User: The target is an isochorismatase-like domain-containing protein from Streptomyces: MAPVLLLIDLSKNLLAPGAVPDAAKVSAVIEGLLTRARSAGALVIHARPADGPGAAGPPGGPEEPGRGTLHRGPVDEPVVEWEGPHAFAGSGLAGLIPVGAEIIVAGAESEEGVRATALAALDRGHRVVLVRGAHASHRAGMARETEATLRAAGVVVVAPESVTFEGGGGPSDR

The starting design is a 64-residue minibinder: LAYFAFGGNPEIARRIAERLAQAKDPDEFWNDPESHTDEELEYLINSPLATPSERAQFERLRAA

Predicted starting complex, target first:
């Protein structure tokens, strides 16, 4: 079974004024993951809080490239909005993800939606992968602290070179 | 995201993403002038996603 790429709250934290300090760098890593997931035909899901500015943004309007537009094109990538502490809360996300699938998490903020969603996915029995450089925080050092916390909880934290979107759950160590 | 996927130069974005995918340390990749072509740095500098501090960093790498 191919892994699922789960993208957390990108519009608010990467594409808007007040984005995280590493917005372009994190976005480039995420674009690489997204390109690879799409090439492999893997499921990509975009999740964001229901009460965020991106939830009310114009769908498909004429805007500057790379602003206010999270998901455009012919790609069949679901968008869910959550209510509560993590992406599974009140969103229908659980119904989109195959039972026991590996979930690769990226987005922002590391210590908020990313952390809470990664923990919720572990509680649901998924193997969870967090990609170094593909998540960020407004607070210096917090992305690394979040990686340590999630690793201690059972999340696999990997460099981008170690990510695969091919099915079968092959060796992800090294 | 939309910039790389829907209105930017997909070939440059793919090249950057491919090289990042092979990086053992994304921070090292971003700070090494040898990891980037001038064309890639120009793309990053002009990205609507680049913060002022990132743009300054990419400009310094281009000048190095």
């Amino acid at each position: 079974m191919a892994p699922v790429l789960l993208l957390i709250d990108l519009s608010k934290n990467l594409l808007a004024p007040g984005a995280v300090p590493d917005a372009a760098k994190v976005s480039a890593v995420i674009e690489g993951l997204l390109t690879r997931a799409r090439s492999a035909g893997a499921l990509v899901i975009h999740a964001r809080p229901a009460d965020g500015p991106g939830a009310a943004g114009p769908p498909g309007g004429p805007e500057e490239p790379g602003r206010g537009t999270l998901h455009r094109g012919p790609v069949d990538e679901p968008v869910v909005e959550w209510e509560g502490p993590h992406a599974f809360a009140g969103s229908g996300l659980a119904g989109l993800i195959p039972v026991g699938a590996e979930i690769i998490v990226a987005g922002a903020e590391s210590e908020e939606g990313v952390r809470a969603t990664a923990l919720a996915a572990l509680d649901r029995g998924h193997r969870v992968v967090l990609v170094r450089g593909a998540h960020a925080s407004h607070r210096a050092g917090m992305a690394r602290e979040t990686e340590a916390t999630l690793r201690a909880a059972g999340v696999v934290v990997v460099a981008p070179e170690s990510v695969t979107f091919e099915g079968g759950g092959g060796p992800s160590d090294r | 995201l939309a910039y790389f996927a829907f209105g930017g130069n997909p070939e440059i974005a793919r090249r950057i993403a491919e090289r990042l995918a092979q990086a053992k340390d994304p921070d090292e990749f971003w700070n090494d002038p040898e990891s980037h072509t001038d064309e890639e740095l120009e793309y990053l500098i002009n990205s609507p996603l680049a913060t002022p501090s990132e743009r300054a960093q990419f400009e310094r790498l281009r000048a190095a």

Where do they meet?

Reply: Mainly along the target helix carrying A24, K25, A28, V29 and E31. Binder F4, L20, W30, L49 and F58 lie against it, while binder E54 hydrogen-bonds to the backbone at its start. Binder A21, K24 and P26 reach a neighboring patch around target G133, P160 and E161.

All structures and binding effects here are computed, not measured. Each design is compared with the reference, the best one so far.

User: Does L49F give the target a stronger partner than the starting design?

Reply: No, a weaker one is predicted. In a binder loop, L49 rests on target L15 and A24. Phenylalanine keeps target L15 but trades A24 for L14, A23 and S27. The binder shifts, and its L20 leaves target A28 and V29, suggesting that the ring is too bulky for the original fit.

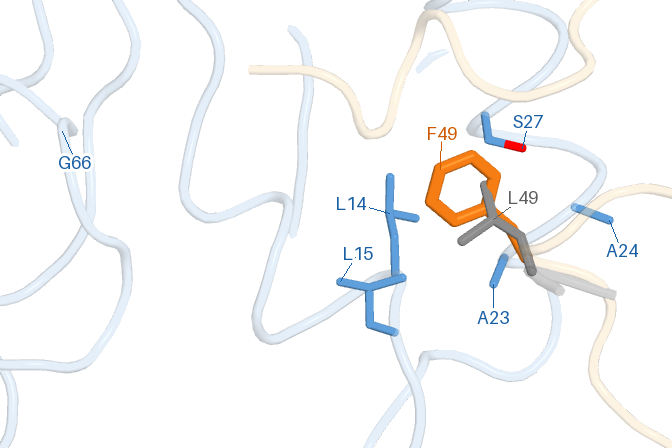
L49F near target L14, L15, A23, A24 and S27, with the old side chain gray, the new one orange and target residues blue. Each close-up shows one of several predicted models, with close polar atoms joined by dashes; some don't hold up in repeat predictions, and the text doesn't count them.

User: Does K24E improve binding over the reference?

Reply: No, predicted binding declines. The binder's loop lysine lies against target E161, and with glutamate there the binder has no reliable placement. Repulsion between the acids is a plausible cause.

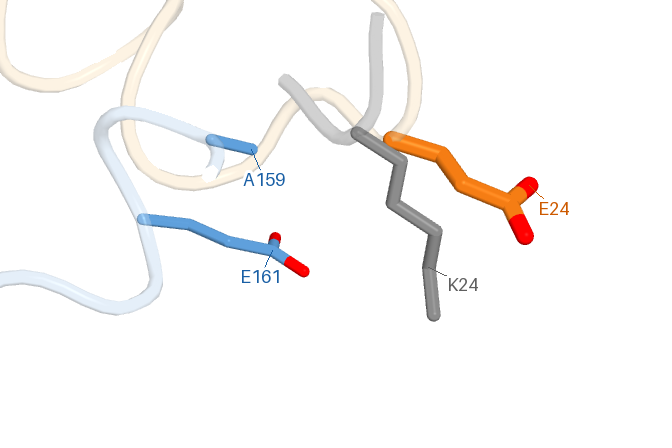
K24E beside target A159 and E161.

User: Does the L20V design lose affinity?

Reply: No, it gains a great deal of predicted affinity and becomes the reference. Valine, in the binder's first helix, touches target A28 and V29 just as leucine does. Nearby, binder A17 now meets target E31, and binder A21 exchanges its backbone hydrogen bond to target E161 for one to R36, also touching target G32. The shorter side chain may let the helix settle closer.

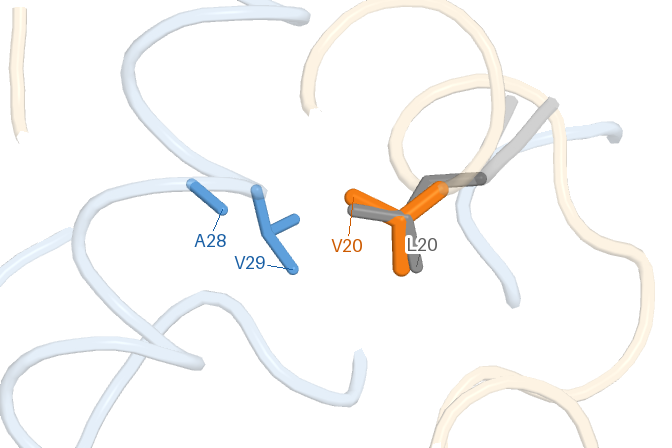
L20V beside target A28 and V29.

User: Could D25E cost the binder some of its grip?

Reply: Yes, the modelled grip loosens sharply. Binder loop residue D25 only grazes target R132, yet glutamate leaves the binding arrangement uncertain. The charge is unchanged, and so faint a contact does not explain the loss.

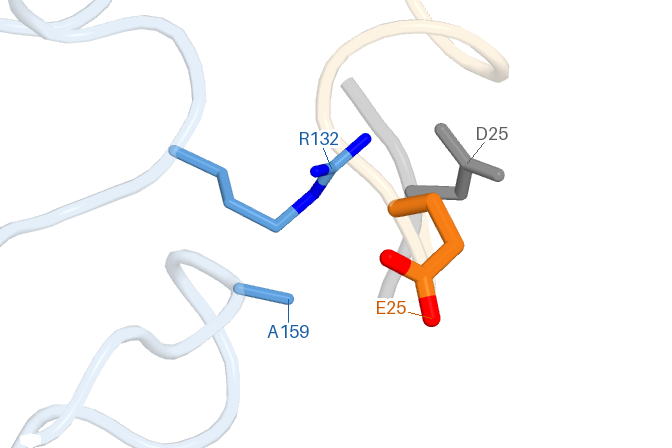
D25E overlaid on the reference pose, near target R132 and A159.

User: What is the expected affinity change for F4Y?

Reply: A decrease. At this binder loop position, neither the reference's phenylalanine nor tyrosine holds a lasting contact with the target. Binder L1 picks up target L10, but the contacts leave the decline unexplained.

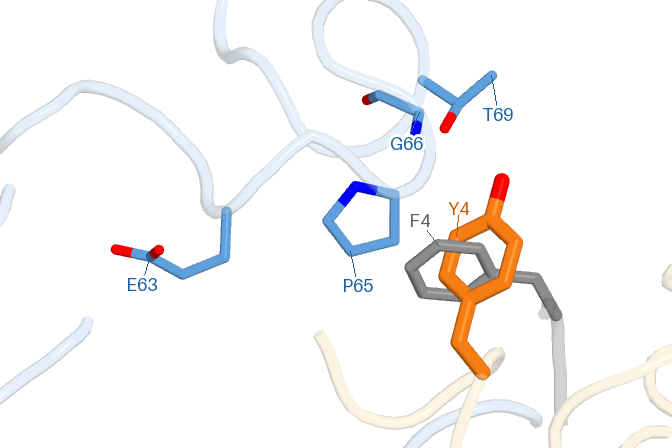
F4Y with target E63, P65, G66 and T69.

User: Rate W30I: helps, hurts, or neutral?

Reply: It hurts badly in the prediction. Tryptophan in the binder's second helix covers target K25 and A28, whereas isoleucine yields no dependable pose. A small branched side chain probably cannot replace the broad ring over that lysine and alanine.

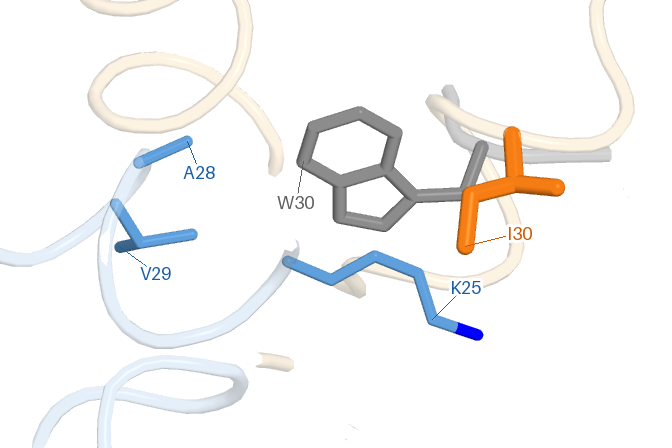
W30I overlaid on the reference pose, near target K25, A28 and V29.

User: Does E54D make a stronger partner for the target?

Reply: No, it is expected to make a weaker one. E54, in the binder's fourth helix, hydrogen-bonds to the backbone of target A23, A24 and K25. Aspartate instead forms a salt bridge with target K25, and binder T51 loses its hydrogen bond to target P21. Exposed amides at a helix start suit a carboxylate, and aspartate seems too short to reach them.

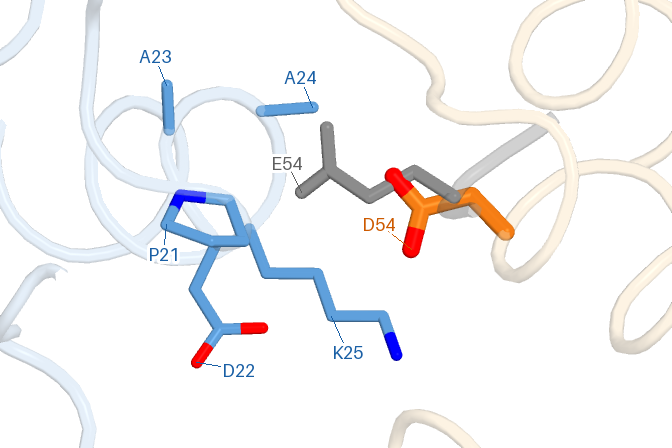
E54D beside target P21 through K25.

User: Compared with the reference, has binding improved with Q22R?

Reply: Yes, predicted binding improves, and Q22R joins L20V in the reference. Both glutamine and arginine, in the binder's first helix, lie against target R36, and the swap brings like charges together. Arginines can stack despite their charge, and binder F4 also gains contact with target S27. Either might contribute.

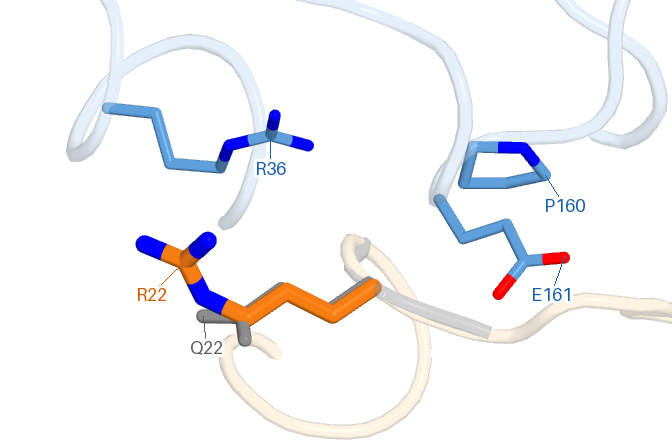
Q22R with target R36, P160 and E161.

User: Does the V20F design lose affinity?

Reply: Yes, much of its computed affinity is lost. Phenylalanine keeps target V29 but leaves A28 for R132, G133 and P160. The binder moves, separating its Y3 from target L10 and L34 and its A17 from target E31. The ring appears too large for valine's space.

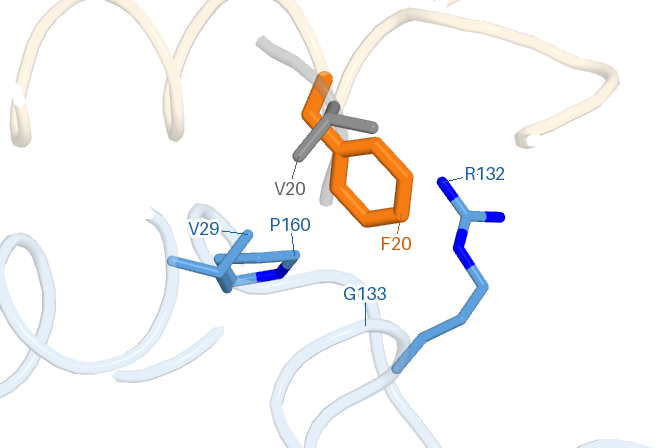
V20F near target V29, R132, G133 and P160, with the old binder overlaid on the new pose.

User: Could F4H weaken the binder's grip?

Reply: Yes, the predicted grip loosens. In the current reference, binder F4 lies across target S27, A28 and E31, while histidine merely brushes E31. Its smaller, more polar ring probably covers this surface less well.

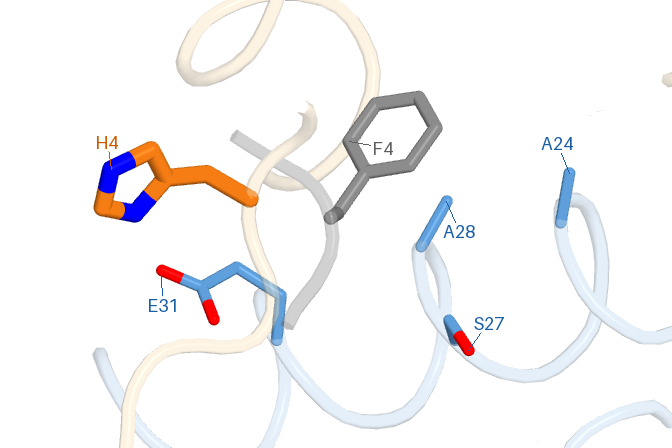
F4H with target A24, S27, A28 and E31.

User: What affinity change is expected for V20L?

Reply: A large decrease. The restored leucine still touches target A28 and V29, but binder Y3 loses target L34, and binder F4 loses target A28 while gaining L10. This supports the idea that extra bulk at binder position 20 disturbs packing elsewhere.

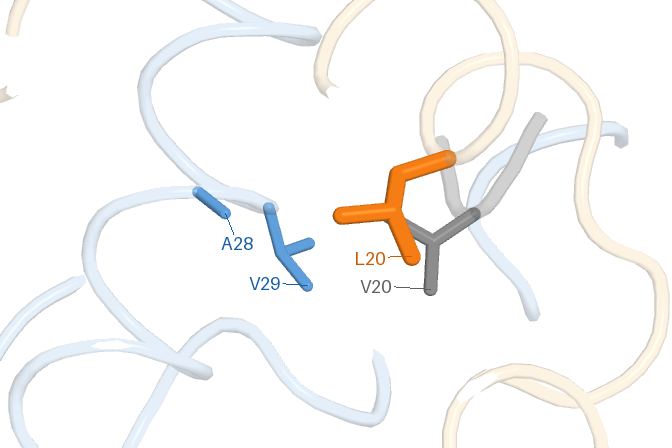
V20L beside target A28 and V29.

User: How does D27E rate: helpful, harmful, or neutral?

Reply: Harmful, by the prediction. D27, in the binder's second helix, forms a salt bridge with target R132. Glutamate pairs with target R144 instead, and binder Y3 comes off target L10, L15 and L34. The longer acid may favor a pairing that fits poorly with the rest of the interface.

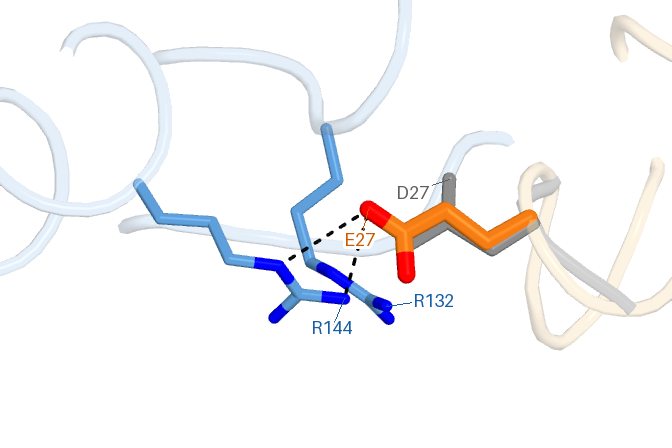
D27E with target R132 and R144.

User: On the current reference, does L49F give the target a stronger partner?

Reply: No, a far weaker one is predicted. Leucine's packing against target L15 and A24 dwindles to a glancing touch on A24. In both backgrounds, this spot seems to suit leucine's shape better than a rigid ring.

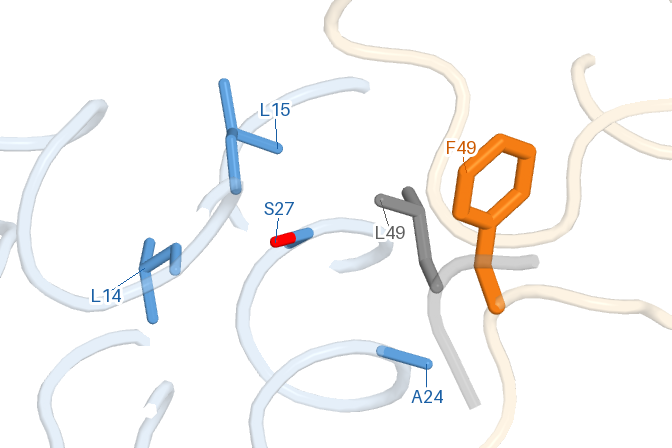
L49F with target L14, L15, A24 and S27.

User: And does F4Y improve binding on this reference?

Reply: No, modelled binding declines. Where phenylalanine covers target S27, A28 and E31, tyrosine only skims E31, and binder Y3 loses target L10, L15 and L34. The added hydroxyl may be hard to accommodate in this loop's arrangement.

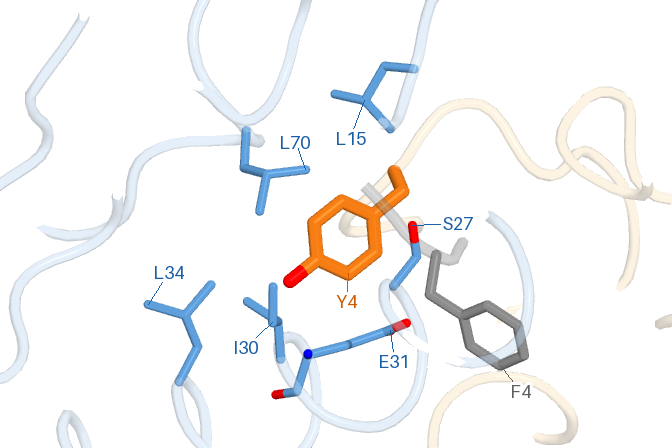
F4Y near target L15, S27, E31 and L34, with the old binder overlaid on the new pose.

User: Does the A23G design give up affinity?

Reply: Yes, the predicted loss is large. Binder A23, in a loop, makes a backbone-to-backbone hydrogen bond with target E161, and with glycine no clear pose emerges. Glycine could make the same bond, so added loop flexibility is a likelier cause than missing bonding groups.

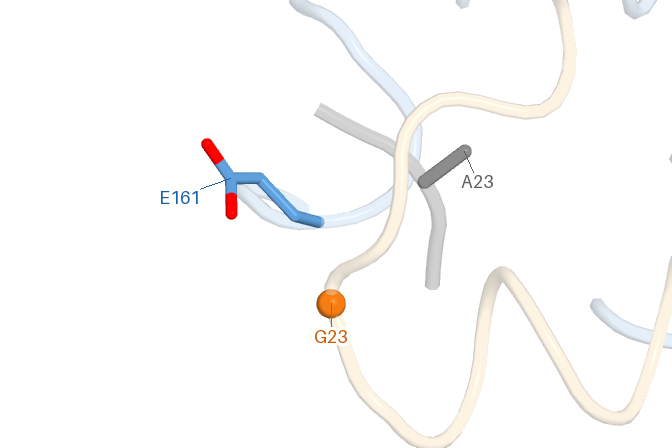
A23G overlaid on the reference pose, beside target E161.

User: Could A50G cost the binder some grip?

Reply: Yes, the grip is expected to loosen greatly. Binder A50 hardly reaches target A24, yet the glycine design cannot be placed reliably. Glycine may slacken the loop that presents binder L49 and T51.

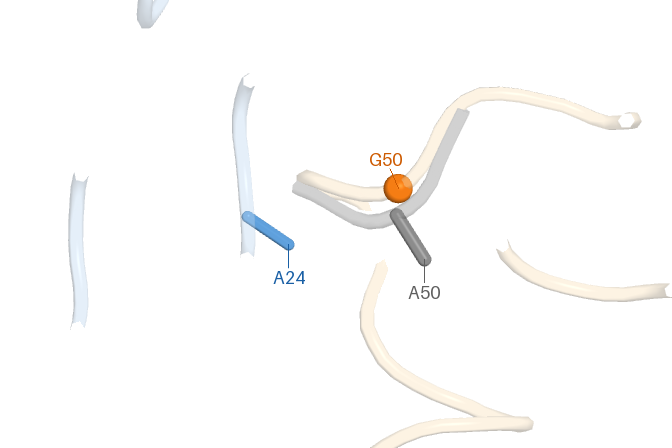
A50G overlaid on the reference pose, beside target A24.

User: What is the expected affinity change for A21V?

Reply: A decrease. In the binder's first helix, valine keeps alanine's contact with target G32 and backbone hydrogen bond to R36, adding packing against target V29, R36 and P160 and a backbone bond to E161. However, binder R22 stops packing against target R36, and binder A23 loses its bond to target E161. Valine's gains seem to come at its neighbors' expense.

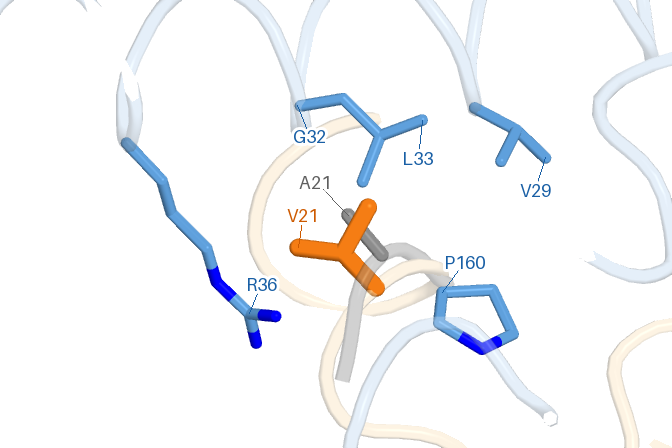
A21V with target V29, G32, R36 and P160.

User: Rate E54W: helps, hurts, or neutral?

Reply: It hurts predicted binding severely. Tryptophan still touches target A24 and K25 but lacks glutamate's hydrogen bonds to the target backbone. The pose changes, and binder Y3 leaves target L10, L15 and L34. Bulk apparently cannot stand in for a carboxylate capping the helix, even though it removes a like charge near target D22.

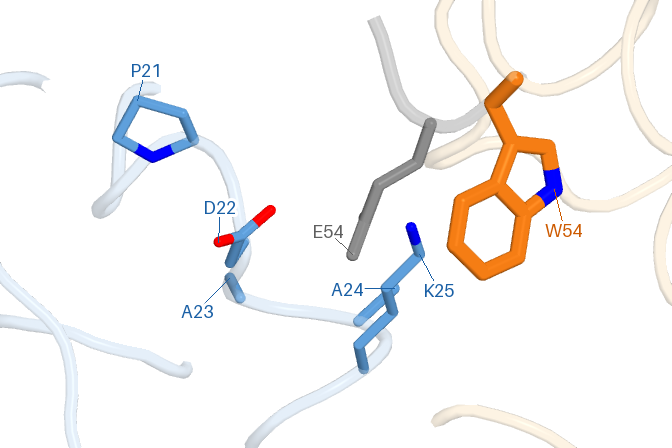
E54W beside target P21 through K25.

User: Does F4S give the target a stronger partner than the reference?

Reply: No, the prediction is a weaker one. Serine keeps no stable contact in place of phenylalanine's with target S27, A28 and E31, and binder Y3 again loses the target leucines. The phenyl ring may help hold its neighbor in position.

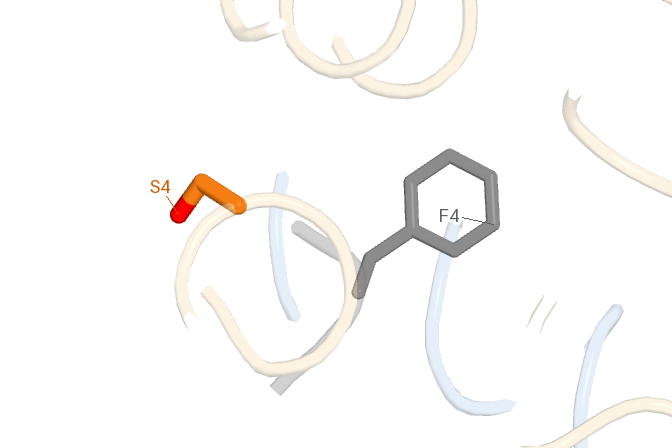
F4S with the old binder overlaid on the new pose and no target residue close enough to draw.

User: Which design is best overall, and what does this target want from a binder?

Reply: The best carries L20V and Q22R, with a confidently modelled interface and far better predicted binding than the start: LAYFAFGGNPEIARRIAERVARAKDPDEFWNDPESHTDEELEYLINSPLATPSERAQFERLRAA

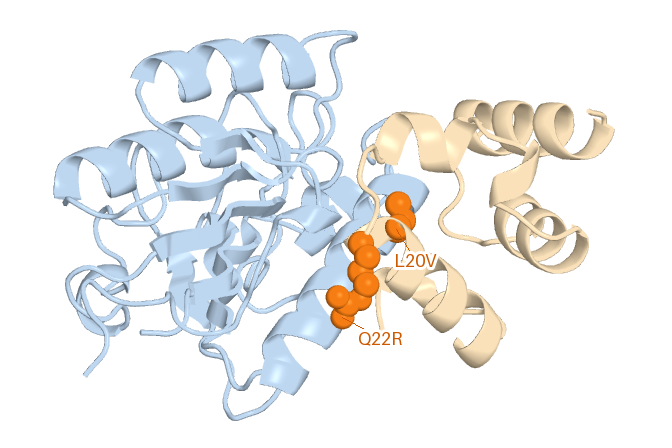
The whole final complex, with the target pale blue, the binder pale orange and the L20V and Q22R side chains as orange spheres.

Along the target helix, the predictions favor closely matched nonpolar side chains: a compact valine at binder position 20 against target A28 and V29, alanine at 21 against target G32, and a broad tryptophan at 30 over target K25 and A28. They also favor phenylalanine at binder position 4 and leucine at 49. Binder Y3 covers target L10, L15 and L34, packing that several poorer designs lose, though no swap tests it directly.

Among polar residues, they favor glutamate at binder position 54 to cap the target helix, aspartate at 25 and 27, both paired with target R132 in the final design, and arginine at 22 beside target R36.

In the binder, they argue against extra bulk at 20, 21 or 49, an acid at 24, glycine at 23 or 50, and changing the length of the acids at 25, 27 or 54. Fit appears to matter more than added contacts, since a swap that gains locally can displace its neighbors.